The target was the anther-specific protein LAT52 from Solanum lycopersicum.

Its sequence: NFAHCRPEVFDVEGKVYCDTCRVQFETKLSENLEGATVKLQCRNISTEAETFSVEGVTDKDGKYKLTVNGDHENDICEVTVVKSPREDCKESVSGYEKARIECSDNVGIHNAVRFANPLFFMKAESVQGCKEALDELGLFPLEF

The starting minibinder: NLYEEFGGMTIEEYLIKQYLESLEYYKIISERVKEREESGEEPDPEDLEKLKKLTKKIKFLRKYFRQRGNKYAWLLAQ

Predicted complex (target, then binder):
């Protein structure tokens, strides 16, 4: 019975963007957020006690890479946004400020790298062109 | 005003509605194209364009729901 986790060290990669259209997903008008602060926290599933924590800052493409150490097989690990670098794009949405990381091995072969869902802050007001961007994704009714 | 474009629904509610309607429209148009091909006719170019747009939309929406956890597994099984 081999329940020991592997790997003992893994990286979490993800990105933070500015949601310029306030739709809670990326559009062509979204902007990568350089300098956003994120925090990865792992907590034991049973006790809820914190077992690991690390902060990072997004690069010029809005991407971050956080290294996780230790055995987290029985943990829930989450990345959250902490601070936006932009005063005009700093609104958080309750329920969408976290990306959960599966700490059991992915069945894949990408070694010790896991990718988190994109995170975001929202602009206070939608920018021009948002309707067009949403139309390009096909999110308005099709005519038949 | 994007809220008005969503018909007074939350973004989640709107995207679920869009997904289910797109699957239905895809089925209808796909059957129409199949029937013409089986009769030896060329498909209507307008139908082919609609299928192309629906494919893009469905693909986006599946990705959106997949990224947001198992609570949408019932939806993706459609």
């Amino acid at each position: 019975n081999f329940a020991h986790c592997r790997p003992e060290v893994f990286d979490v990669e993800g990105k933070v963007y500015c949601d310029t259209c306030r739709v809670q997903f990326e559009t062509k008008l979204s902007e990568n957020l350089e300098g956003a602060t994120v925090k990865l926290q792992c907590r034991n599933i049973s006790t809820e006690a914190e077992t690991f924590s690390v902060e990072g800052v997004t690069d010029k493409d809005g991407k971050y890479k956080l290294t996780v150490n230790g055995d987290h097989e029985n943990d829930i690990c989450e990345v959250t946004v902490v601070k936006s670098p932009r005063e005009d794009c700093k609104e958080s949405v309750s329920g969408y400020e976290k990306a959960r990381i599966e700490c059991s091995d992915n069945v894949g072969i990408h070694n010790a790298v896991r990718f988190a869902n994109p995170l975001f802050f929202m602009k206070a007001e939608s920018v021009q062109g948002c309707k067009e961007a949403l139309d390009e994704l096909g999110l308005f009714p099709l005519e038949f | 005003n994007l809220y008005e474009e969503f018909g007074g629904m939350t973004i989640e509610e709107y995207l679920i509605k869009q997904y289910l309607e797109s699957l239905e429209y895809y089925k209808i148009i796909s059957e129409r194209v199949k029937e013409r091909e089986e009769s030896g006719e060329e498909p209507d170019p307008e139908d082919l364009e609609k299928l192309k747009k629906l494919t893009k939309k469905i693909k986006f929406l599946r990705k959106y729901f997949r990224q947001r956890g198992n609570k949408y597994a019932w939806l993706l099984a459609q």

All the structures and binding effects described here were computed; none was measured.

The first mutant was E5Q/Y14T/K53F, compared with the starting design as the reference. Binder E5 had formed a salt bridge with target K131 and touched F140, binder Y14 had hydrogen-bonded to the backbone of target L139, and binder K53 had no lasting partner. Predicted affinity was essentially unchanged. The binder shifted, and its new phenylalanine met target G138 and F144, while positions 5 and 14 largely let go. Gains and losses may have cancelled.

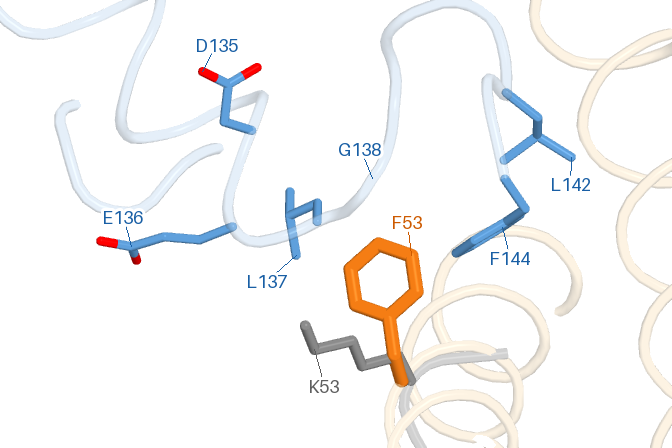
K53F, with the old side chain gray, the new one orange, and target residues, including G138 and F144, blue. Only one of the repeated predictions is pictured each time, with dashes for its possible hydrogen bonds; only those that persist from model to model count as bonds in the text.

Next came Q18V, in the binder's second helix, where glutamine had only grazed target G138 and L139. The calculation had no real preference, and the reference stayed. Valine merely brushed target L139, so one marginal contact seemed to have replaced another.

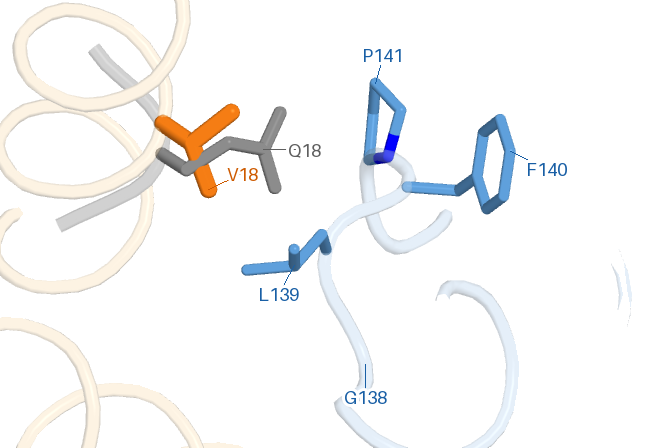
Q18V beside target G138, L139, F140 and P141.

R68M replaced a third-helix arginine that had hydrogen-bonded to the backbone of target Q24. This change was predicted to impair binding. The mutant could not be placed reliably on the target, but methionine has neither arginine's charge nor its hydrogen-bond donors, and that loss may have mattered.

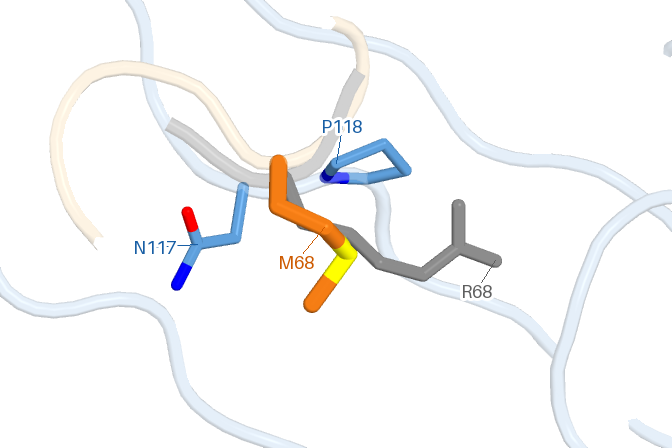
R68M near target N117 and P118, with the old binder superimposed on the new pose.

L2Y/I11L/K50L altered all three helices. Binder L2 had lightly touched a target patch including V23, C130 and L134, binder I11 had rested on target V23 and Q24, and binder K50 had skimmed target F144. The calculation slightly disfavored the combination. With no dependable model of the complex, the cost could not be traced to any one change.

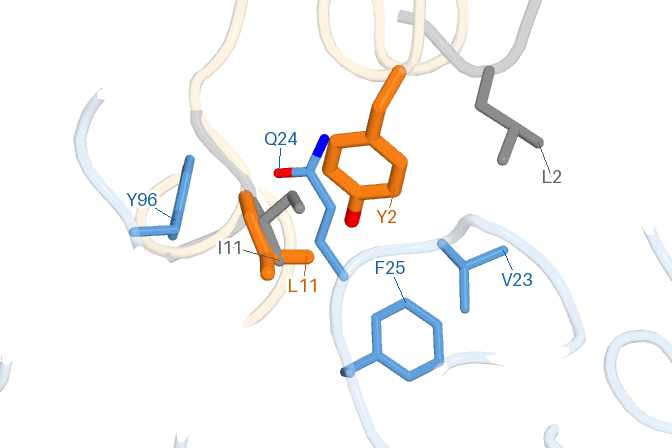
L2Y/I11L with target V23, Q24, F25 and Y96, the old binder overlaid on the new pose.

In L15Y, the residue replaced was a second-helix leucine lying against target F25 and L139. Predicted affinity decreased slightly. The new geometry was uncertain, though a larger ring with a polar tip might fit less comfortably between those hydrophobic side chains.

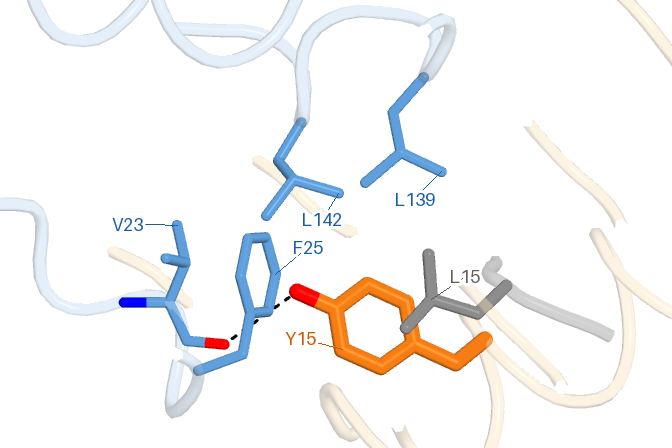
L15Y among target V23, F25, L139 and L142.

R68K returned to the arginine that bonded to the target's Q24 backbone. Lysine was predicted to stabilize the complex slightly, and this mutant became the reference. It kept the hydrogen bond and also lay against target Y96, while binder K57 gained contact with target L139. Taken with the methionine result, this suggested that position 68 suited a flexible, positively charged donor.

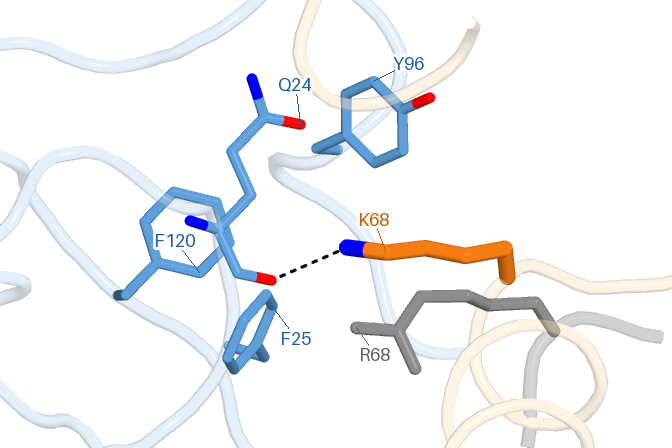
R68K with target Q24, F25, Y96 and F120.

Y64F removed the hydroxyl from a third-helix ring that sat against target F25. The mutant was expected to be a slightly stronger binder and was carried forward. Phenylalanine touched both Q24 and F25 of the target, perhaps because the less polar ring settled more easily against that loop.

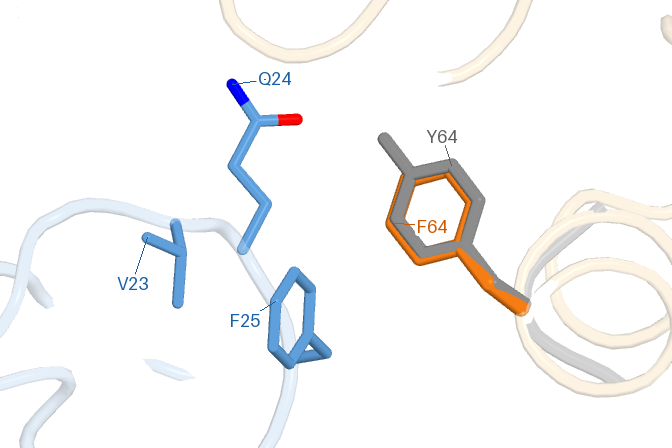
Y64F beside target V23, Q24 and F25.

Then came F6L/Q67R. In the first helix, binder F6 had contacted target V23, L134 and F140; in the third, Q67 had touched target N117 and made a backbone hydrogen bond with it. Predicted affinity increased greatly, and both changes entered the reference. Leucine only grazed target L134 and F140, and arginine stayed against N117. Elsewhere, binder L2 and K68 gained hydrogen bonds to target S126 and Q24, respectively. The local contacts did not explain so large a gain, and neither change could be credited alone.

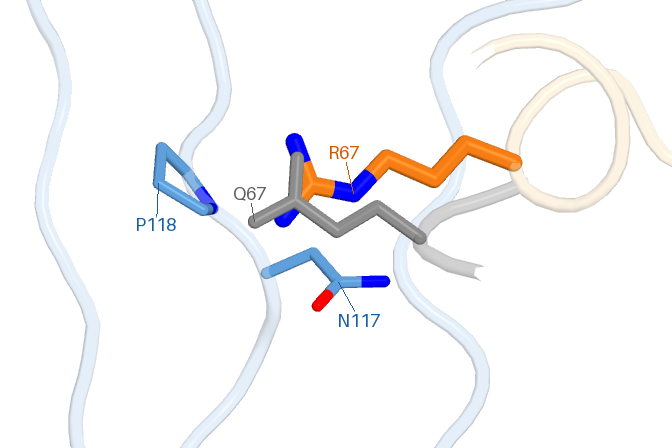
Q67R next to target N117 and P118.

L2F changed a leucine that by now rested on C130, K131 and L134 of a target helix and made a backbone hydrogen bond with target S126. The predicted effect was neutral, so leucine stayed. Phenylalanine covered the same helix and reached target V23 but lacked the hydrogen bond, possibly an even trade.

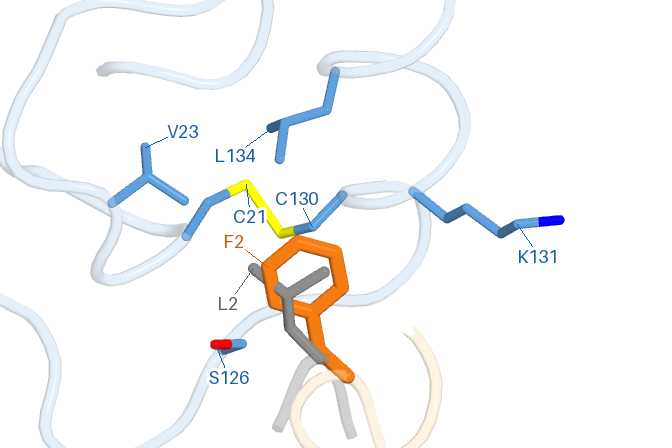
L2F with target V23, S126, C130, K131 and L134.

L2Y replaced that same leucine on the target helix. It was predicted to destabilize the complex. Tyrosine retained target C130 and L134 but lost K131 and the S126 bond, and binder Y14 lost its bond to target L139. Since phenylalanine had been tolerated, the likely problem was the hydroxyl, which is costly to bury without a partner.

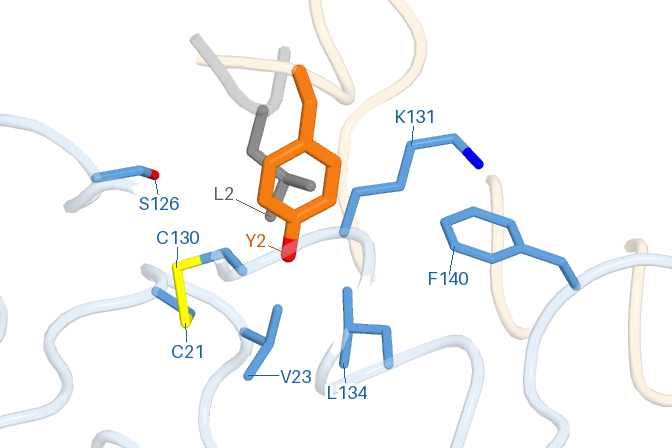
L2Y with target S126, C130, K131, L134 and F140.

In I16T/R67Q/N70P, only binder R67 had had a steady partner, target N117; I16 lay in the binder's second helix and N70 in a loop. The calculation rated this mutant level with the reference, which was retained. Glutamine still touched target N117, while threonine and proline made no lasting contact. New salt bridges, from binder E5 and K53 to target K131 and E143, may have offset losses elsewhere.

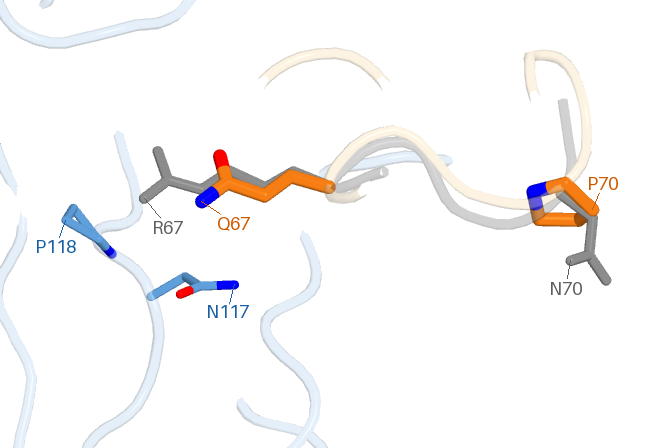
R67Q/N70P with target N117 and P118.

N1T/L2M/Q18S combined another replacement of the leucine on the target helix with changes to binder N1, which had brushed target S126, and binder Q18, which had leaned on target P141. Predicted affinity hardly moved, and none was kept. Methionine preserved the backbone bond and touched target V23, S126 and C130, while threonine and serine made only glancing contacts. Another flexible hydrophobic residue apparently could serve at position 2.

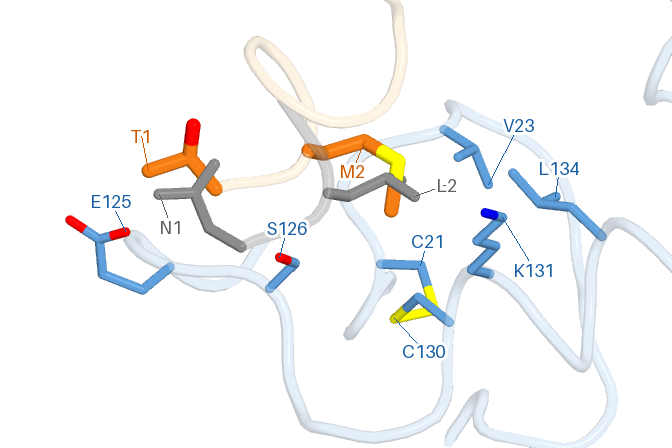
N1T/L2M near target V23, E125, S126 and C130.

R67Q on its own restored the starting residue in place of the arginine against target N117. This was probably a weaker binder, although the prediction left some doubt. Glutamine also touched N117, but binder L2 lost target K131, and binder K68 lost a salt bridge to target E97. Arginine may therefore have contributed to the earlier gain, though its own contacts did not show why, and the same reversal had been neutral alongside I16T/N70P.

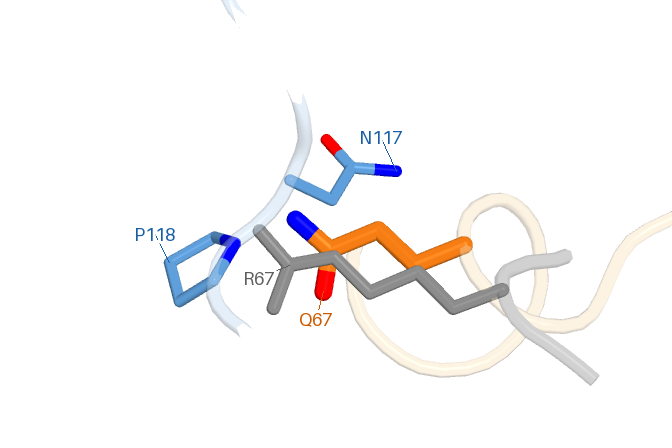
R67Q beside target N117 and P118.

S22G/L61I/N70P changed two binder residues with no steady target contact, S22 and N70, and a third-helix leucine that just reached target L139. The set was predicted to improve binding and became the reference. Isoleucine settled against L139, and binder L6 met target K131; glycine and proline stayed out of the interface. The branched side chain may have fitted L139 better, but indirect effects of the other changes could not be excluded. The salt bridge from binder K68 to target E97 disappeared, so it seemed dispensable.

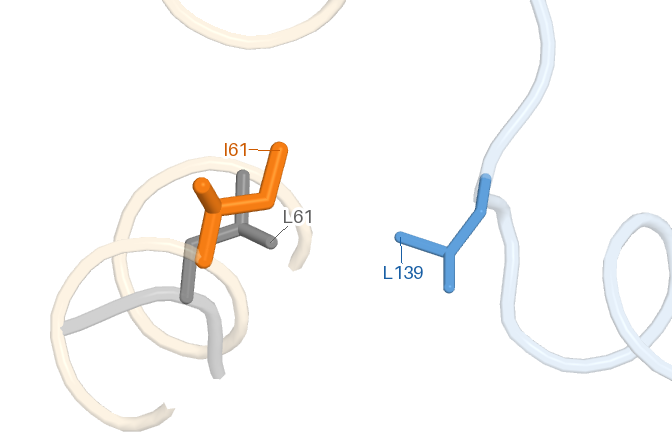
L61I and target L139.

In L2I/E5W/Y25M, binder L2 and E5 had both lain against the target helix at K131, and Y25, in the binder's second helix, had met target F144. The calculation strongly disfavored this mutant. The binder moved: isoleucine touched only target V23, tryptophan occupied target C130 and K131, and methionine found no steady partner. Binder Y14 and L15 also lost their holds on target L139. The bulky tryptophan may have displaced the first helix, though any of the changes could have contributed.

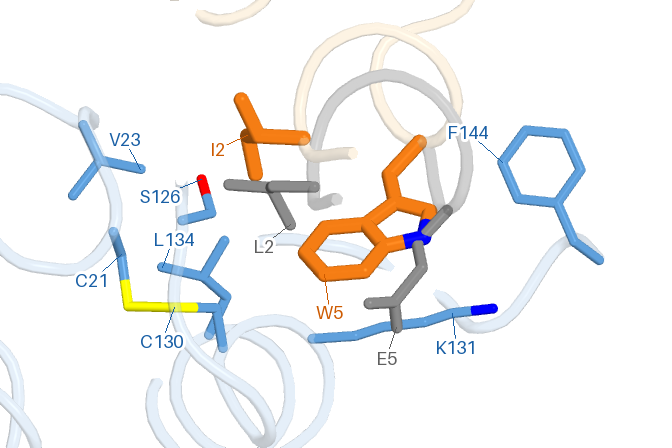
L2I/E5W with target V23, C130, K131, L134 and F144.

K57I/K68Y replaced two third-helix lysines. Binder K57 had lain along target L139 and hydrogen-bonded to the F140 backbone, while binder K68 had bonded to target Q24 and touched Y96. Predicted affinity decreased sharply. Isoleucine kept target L139, but its side chain could not donate a hydrogen bond. Tyrosine bonded to the target's Q24 backbone and touched Y96 and F120, yet binder Y14 and L15 again lost their interactions with target L139. Losing the F140 bond, the positive charges, or both may have outweighed the added aromatic contact.

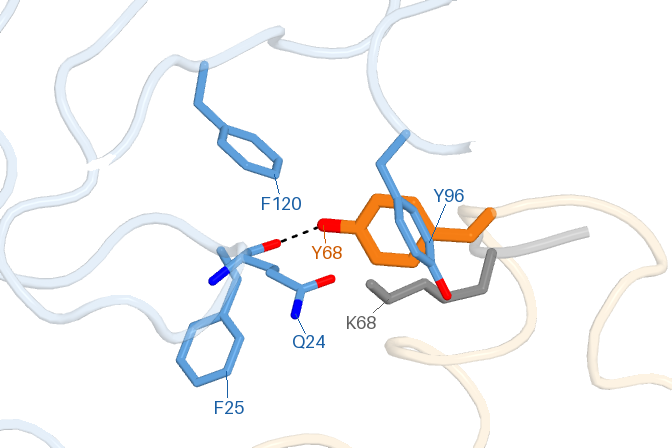
K68Y with target Q24, F25, Y96 and F120, the old binder superimposed on the new pose.

The best design overall thus carried F6L/S22G/L61I/Y64F/Q67R/R68K/N70P and was expected to be a far stronger binder than the start, with a confidently modelled interface.

Its sequence: NLYEELGGMTIEEYLIKQYLEGLEYYKIISERVKEREESGEEPDPEDLEKLKKLTKKIKFIRKFFRRKGPKYAWLLAQ

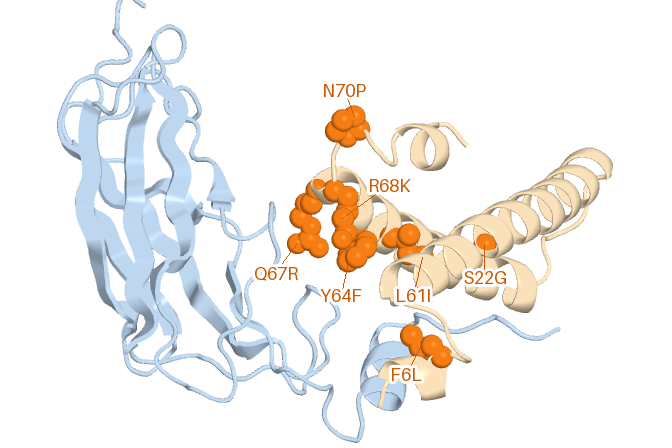
The whole final complex, with the target pale blue, the binder pale orange, and side chains that differ from the start as orange spheres.

So what did LAT52 want from a binder? The predictions favored hydrophobic cover for its loops, edged with hydrogen bonds. Target L139 was surrounded by binder L15, F60, I61 and K57, while binder Y14 and K57 bonded to the backbone of that loop. Farther along, binder L54 met target L142, and binder Y25, I29 and K50 met target F144. At the target's V23 to F25 loop, the favored design placed aliphatic I11 and aromatic F60 and F64, with binder E12 and K68 bonding to target Q24. Lysine was slightly preferred to arginine at position 68, phenylalanine slightly to tyrosine at 64, and arginine probably to glutamine at 67. Against the target helix around K131, the predictions favored a nonpolar residue such as leucine or phenylalanine at position 2, accompanied in the best design by E5 and L6.

The calculations argued against tyrosine at binder positions 2 and, more mildly, 15, and against methionine at 68. The largest predicted penalties came from L2I/E5W/Y25M and K57I/K68Y, combinations that added hydrophobic contacts in some places while loosening the binder's hold around target L139.